# A nanobody against a bacterial toxin

The starting nanobody met its target, a bacterial toxin, with all three CDR loops. CDR1 lay against a helical surface with exposed tyrosines, CDR2 faced a run of glutamates, and CDR3 reached toward the toxin's N-terminal region. Binding was never measured: every structure and outcome here was computed.

Target: MASYKLSSAAESDLKRIWFRGLDEFGETQADAYYYRFIERFEQLAEQPYIAPAVDDIRQGYRRAVCGVDNIYYRIHGDSIKIMRVLGRQDAQLNL

Starting nanobody: QVQLVESGGGLVQAGGSLRLSCAASRSVPGIYAMGWYRQAPGKQRELVADITRRGRTNYADSVKGRFTIARDNAKNTAYLQMNSLKPEDTAVYYCNAKIATASGEELWGQGTQVTVSS

Backbone model:
Amino acid sequence: MASYKLSSAAESDLKRIWFRGLDEFGETQADAYYYRFIERFEQLAEQPYIAPAVDDIRQGYRRAVCGVDNIYYRIHGDSIKIMRVLGRQDAQLNL
Amino acid sequence: QVQLVESGGGLVQAGGSLRLSCAASRSVPGIYAMGWYRQAPGKQRELVADITRRGRTNYADSVKGRFTIARDNAKNTAYLQMNSLKPEDTAVYYCNAKIATASGEELWGQGTQVTVSS
């Protein structure tokens, strides 16, 4: 089974996104959005090169879209590591 | 606070069937895989089957073709249909859920006994 791991920063990003969704839309919607990321990570682990490289933003990173956020990840051998999950403005400030 | 609760174990004659269920006691964000492990007396715990949110499955060779795993993502529930049971399937069956965290957190059920008599 193709695999992925989360960095501590990416885990924190997901928690922040979940809590924001909870406050704005409620638990059902926050959970649904969170699970979109889980399914997207699985897809990226299976096809690591499907998303474009963004070396001009950060060397070795690739960027995939999920909803209104971007997933930044690196490829490590036969697996991937999810480095950050950021909205457009957050990427400009946090990468 | 979150518990995995197994049900459906018991005693059955060889050739029979059982259906195991496992449910999380409450919503847990980030469960990416659920599965079943088993442990017979004096043996190491072994994977029986697992399934991802997108429905990809993996089976131990010893159960392939006889066992079927499924999940209901809305209920965070996994099911193991066990057909053509053999005495060597006798074990405690443990539900497992894998959480998408940096540390690789997992949840385990308390286990349910399956006994297959000859």

Numbering is sequential along each chain rather than by an antibody scheme. All substitutions were in the nanobody, and each mutant was compared with the template, the best design up to that point.

## The ends of the interface

The first mutant combined R56N and A100R. In CDR2, R56 had formed a salt bridge with target E46, while A100 in CDR3 only grazed target Y4, L6, Y34 and I38. Predicted binding was greatly reduced, and no reliable pose emerged. Losing the bridge could have been responsible, as could forcing a large charged group into hydrophobic surroundings.

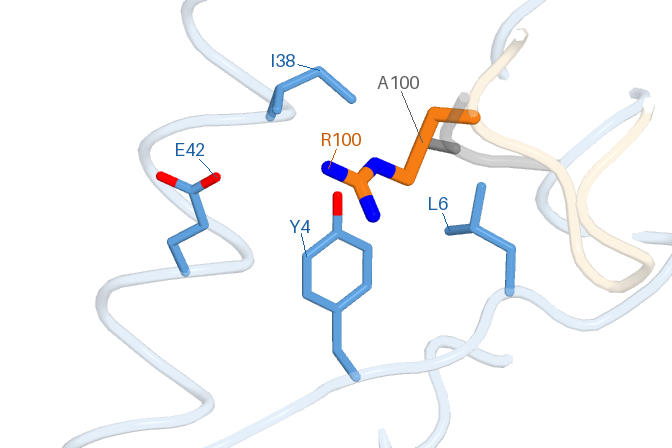
A100R near target Y4, L6, I38 and E42, with the old side chain gray, the new one orange and target residues blue. Each close-up shows one of several predicted models, with close polar atoms joined by dashes; the discussion ignores those that don't recur across predictions.

A102S altered a CDR3 residue that rested on target S8 and hydrogen-bonded to target E11 through its backbone. Predicted binding was essentially unchanged. Serine kept the backbone bond and added its own bond to E11 but lost the S8 packing, perhaps an even trade.

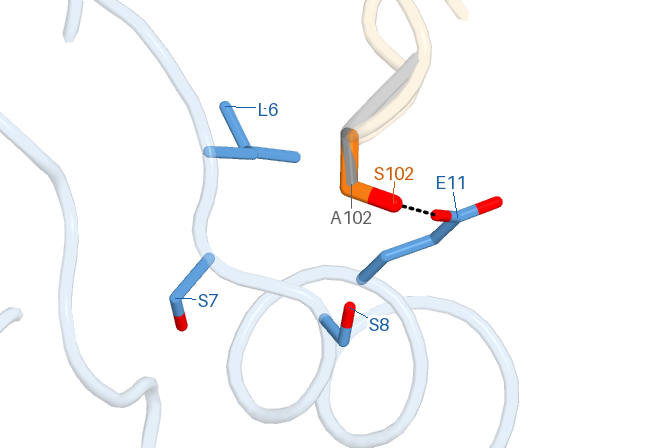
A102S with target S7, S8 and E11.

## The aromatic patch and its neighbours

P29L replaced a CDR1 proline that lay against target Y34. The calculation favored it, and it became the template. Leucine reached target W18, D31 and Y35 as well as Y34, probably gaining by covering more aromatic surface. Nanobody G30 picked up a backbone hydrogen bond to Y35, while nanobody S27 lost its bond to D31.

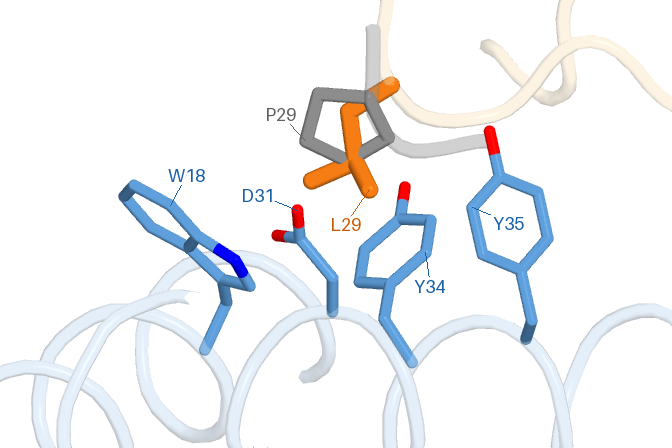
P29L with target W18, D31, Y34 and Y35.

A100L enlarged the alanine that skimmed target Y4, L6, Y34 and I38. The modelled interaction stayed about level, and the template was kept. Leucine settled against target L6, Y34, I38 and F41, and nanobody Y32 gained contact with I38, but nanobody T101 came away from target E11. Filling this space may have cost packing next door.

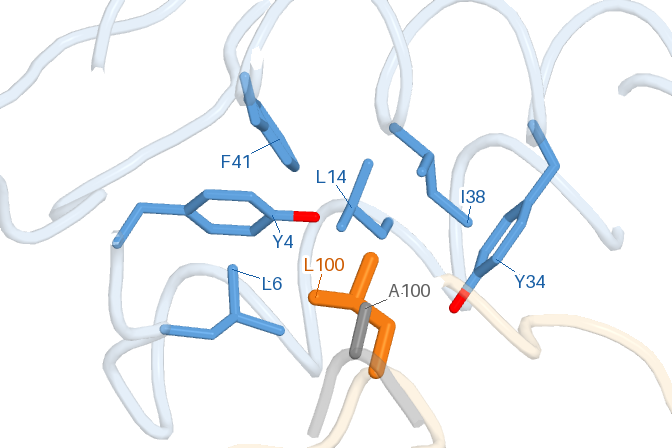
A100L with target L6, Y34, I38 and F41.

G30F came with R56K; the glycine had supplied a backbone bond to target Y35, and the arginine the bridge to target E46. The pair was predicted to be severely damaging, leaving no dependable pose. Lysine preserves the charge, but its shorter reach and the bulk added at 30 both remained possible causes.

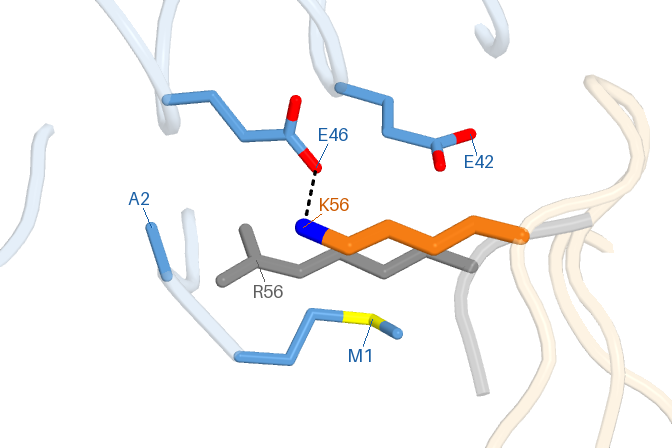
R56K with target M1, E42 and E46.

Y32L exchanged the CDR1 tyrosine that leaned on target Y4, a strand residue. The calculation strongly disfavored it and could not place the nanobody with confidence. Leucine is shorter and has no polar tip, so it may have been unable to maintain that contact.

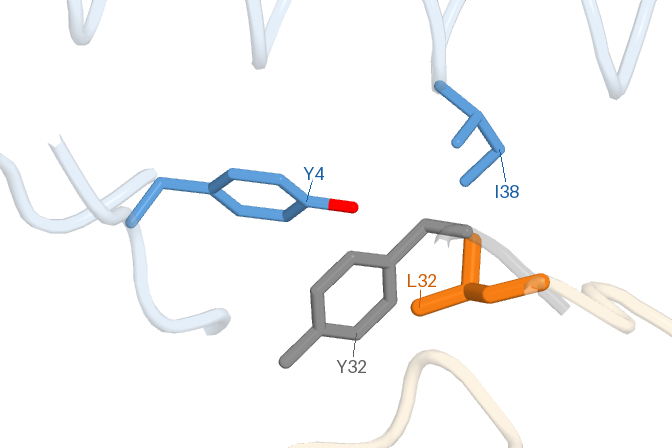
Y32L with target Y4 and I38.

## The helical face and the flanking loops

R53Y was paired with E105D. In CDR2, R53 had lain along target Y35 and E39, forming a salt bridge with the latter; E105 in CDR3 had no lasting target contact. Predicted binding improved, and both substitutions entered the template. Y53 gave up the bridge but added packing on target I38, while D105 also stayed clear. The ring's broader contact is a plausible explanation, although neither substitution was tested alone.

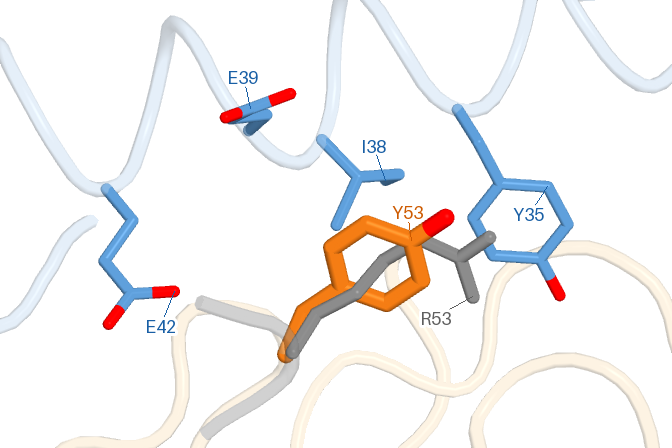
R53Y with target Y35, I38, E39 and E42.

V28I lengthened a CDR1 residue whose backbone bonded to target Y35. The calculation was indifferent, and valine stayed. Isoleucine only brushed Y35, suggesting that this side chain contributed little directly.

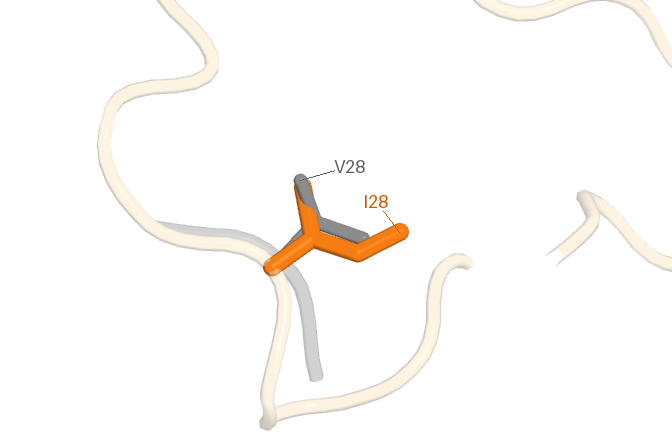
V28I, with no target residue close enough to be drawn.

Next came Y53N with A102E. Y53 had covered target Y35, I38 and E39, and A102 sat against target S8 and E11. The modelled interaction became far weaker, with no credible pose. Removing the ring and putting a negative charge beside E11 could each have contributed.

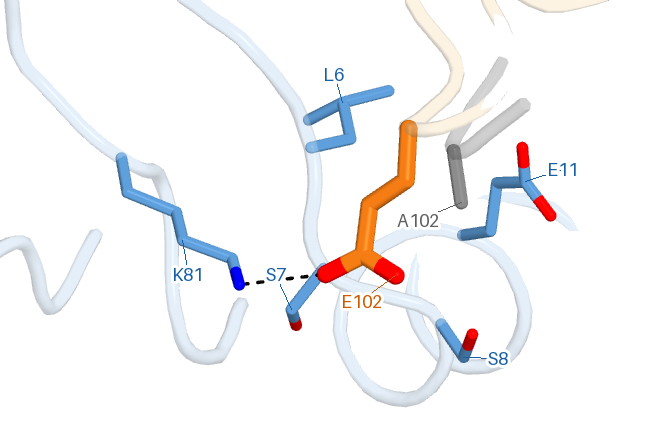
A102E with target S7, S8 and E11.

Y53D and R56L together replaced that same ring and the arginine bridging to target E46. Predicted binding fell sharply, and the placement was again uncertain. Aspartate would bring a like charge toward target E39, and leucine cannot form a salt bridge, so both probably suited this acidic face poorly.

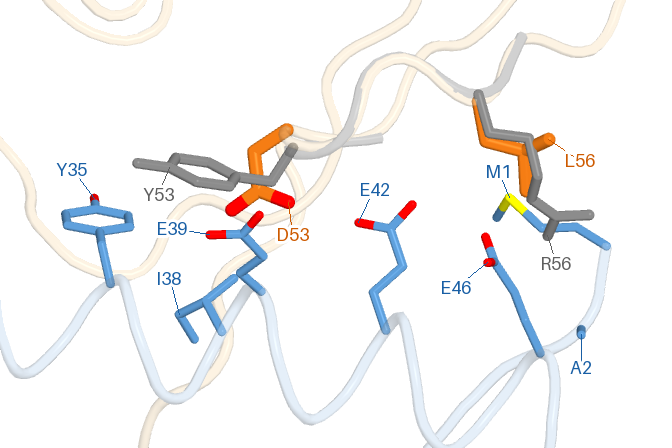
Y53D and R56L, laid onto the template's pose, with target Y35, I38, E39 and E46.

A100P returned to the alanine in light contact with target Y4, L6, Y34 and I38. It was disfavored by the calculation. Proline packed against L6 and I38, but nanobody A102 lost its packing on target E11, and nanobody V28 its bond to target Y35. The constrained backbone may have shifted how the loops sat.

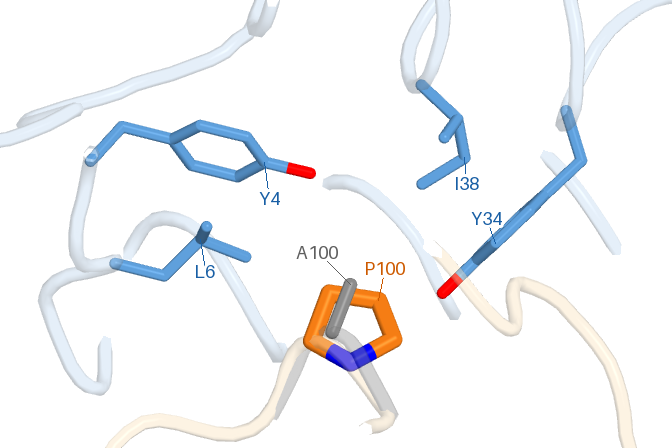
A100P with target Y4, L6, Y34 and I38.

L29F was combined with the reversion Y53R. L29 had occupied the patch of target W18, D31, Y34 and Y35, with Y53 spanning target Y35, I38 and E39. The modelled interaction got weaker. Phenylalanine touched the same residues as leucine, while arginine regained the E39 bridge and let go of I38. Nanobody D50 gained contact with target M1, and V28 lost its bond to target Y35. This fits a preference for a ring at 53, though F29 may also have been at fault.

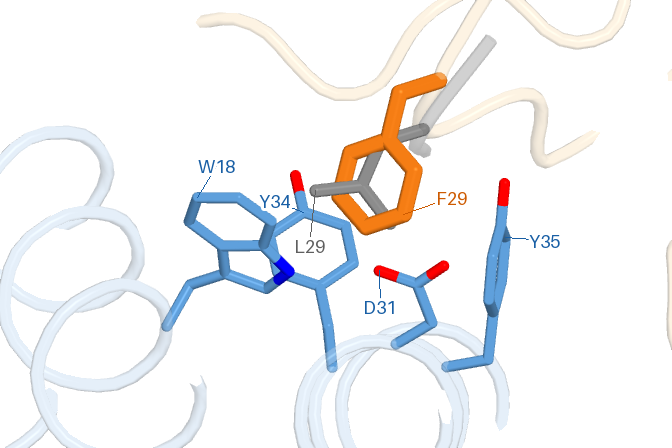
L29F with target W18, D31, Y34 and Y35.

## The N-terminal strand and the glutamates

Y32R and T52Q changed the tyrosine resting on target Y4 and a CDR2 threonine hydrogen-bonded to target E42. The pair was predicted to be tolerated, without displacing the template. R32 kept the Y4 packing and added a bond to its backbone, whereas Q52 scarcely reached E42. Nanobody Y53 gained a backbone bond to E42, and V28 lost its bond to target Y35. Gains and losses may have cancelled.

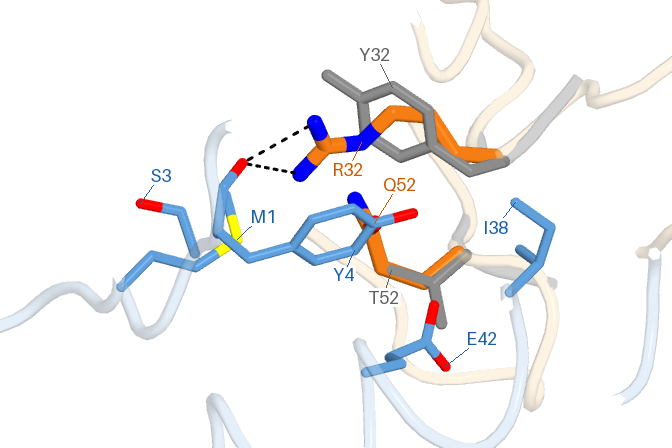
Y32R and T52Q with target M1, Y4, I38 and E42.

Y53S came with R54K. Beside the ring on target Y35, I38 and E39, R54 had stretched across target E39, E42 and Q43 and formed a salt bridge with E46. The calculation heavily disfavored this mutant and found no convincing pose. Serine offers little packing surface, and lysine lacks arginine's broad guanidinium group; either loss might have mattered.

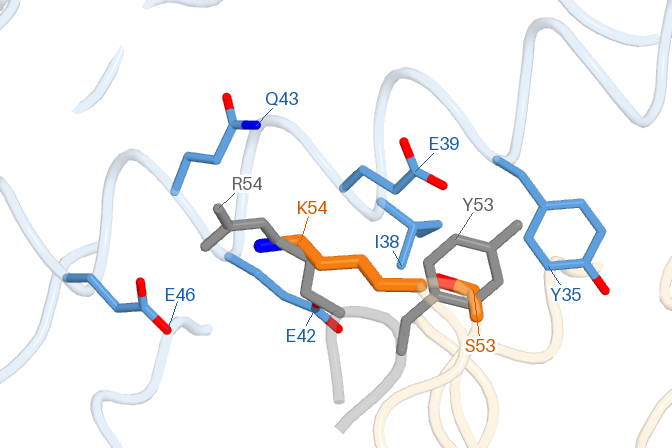
Y53S and R54K with target Y35, I38, E39, E42, Q43 and E46.

Y53F removed only the hydroxyl from the ring lying on target Y35, I38 and E39. Predicted binding held steady, and tyrosine was retained. Phenylalanine kept the same packing and showed a backbone bond to target E42, implying that the hydroxyl was dispensable.

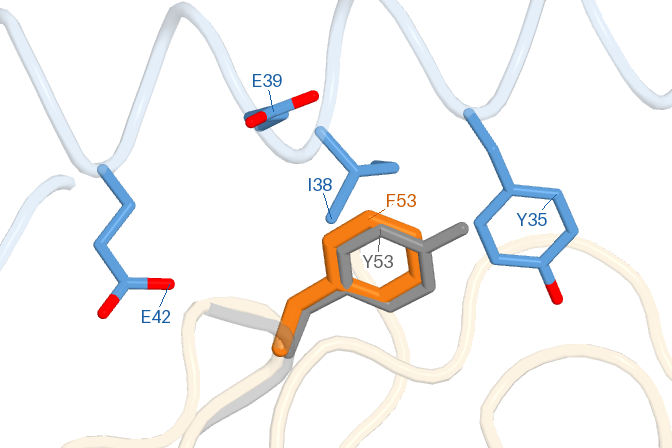
Y53F with target Y35, I38, E39 and E42.

V28I reappeared alongside Y32K, replacing the valine whose backbone bonded to target Y35 and the tyrosine on target Y4. The combination was predicted to be advantageous and became the template. I28 again only brushed Y35, while K32 both packed on Y4 and bonded to its backbone. Since V28I alone had been neutral, lysine probably supplied the gain, its long chain carrying a hydrogen-bond donor to the strand.

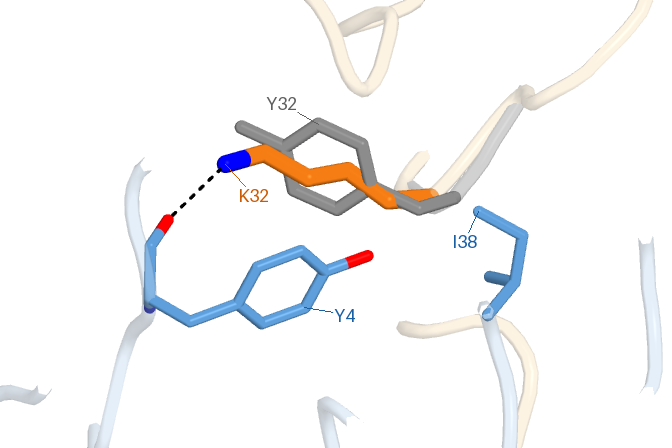
Y32K with target Y4 and I38.

D50N and A102D altered a CDR2 aspartate at the fringe of target M1 and the alanine against target S8 and E11. Predicted binding was much reduced. N50 remained marginal, while D102 packed on target S7 and S8 and kept the backbone bond to E11, but brought its carboxylate close to that glutamate. Repulsion seems likely, though D50N was not tested separately.

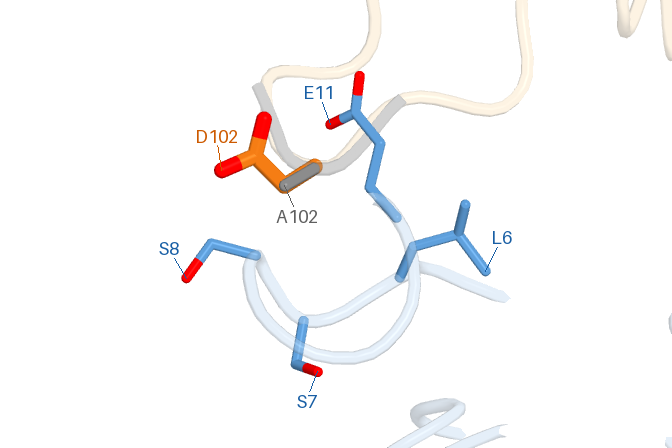
A102D with target S7, S8 and E11.

T52N replaced the threonine that packed on target M1 and E42 and hydrogen-bonded to E42. The modelled interaction weakened greatly. Asparagine held no persistent target contact, suggesting that threonine's compact, branched shape fitted better. The contacts do not fully explain the size of the drop, since Q52 had been tolerated alongside R32 while hardly touching E42.

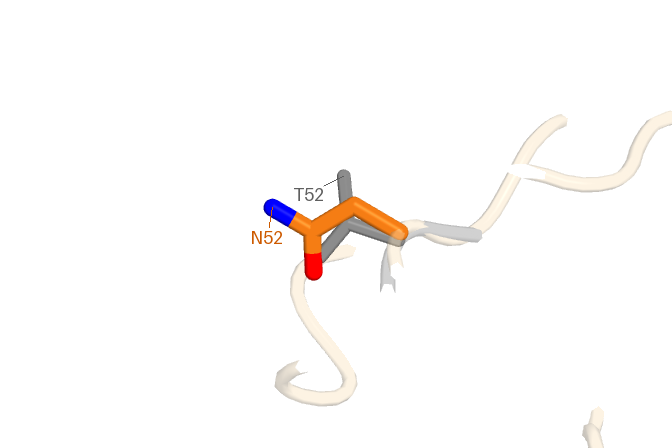
T52N, with the template laid onto the new pose and no target residue close enough to be drawn.

## What the toxin surface asks for

The best design carried V28I, P29L, Y32K, R53Y and E105D. Its predicted binding was far better than that of the start, and its interface was modelled with confidence.

Final nanobody: QVQLVESGGGLVQAGGSLRLSCAASRSILGIKAMGWYRQAPGKQRELVADITYRGRTNYADSVKGRFTIARDNAKNTAYLQMNSLKPEDTAVYYCNAKIATASGDELWGQGTQVTVSS

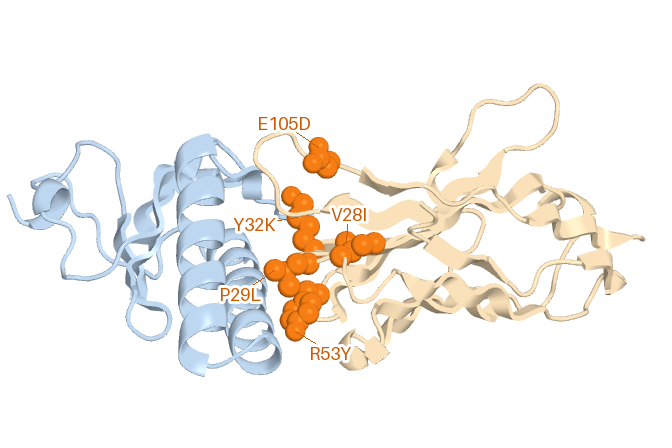
The final complex, with the toxin pale blue, the nanobody pale orange and the side chains that differ from the start as orange spheres.

In CDR1, the predictions favor leucine at 29 against target W18, Y34 and Y35, with the backbone of nanobody G30 and I31 bonding to Y35. Position 32 appears to need a long, polar-tipped side chain for target Y4; lysine did best and leucine poorly.

In CDR2, they favor threonine at 52 for target E42 and an aromatic ring at 53 over target Y35, I38 and E39. The arginines at 54 and 56 are worth keeping for target E46, although they were only ever replaced alongside other substitutions. In CDR3, alanine or leucine at 100 and a small, neutral residue at 102 suited the modelled interface.

The predictions argue against asparagine at 52 and proline at 100. Less certainly, since the evidence came from double mutants, they also discourage small polar residues at 53 and acidic side chains facing target E11 or E39.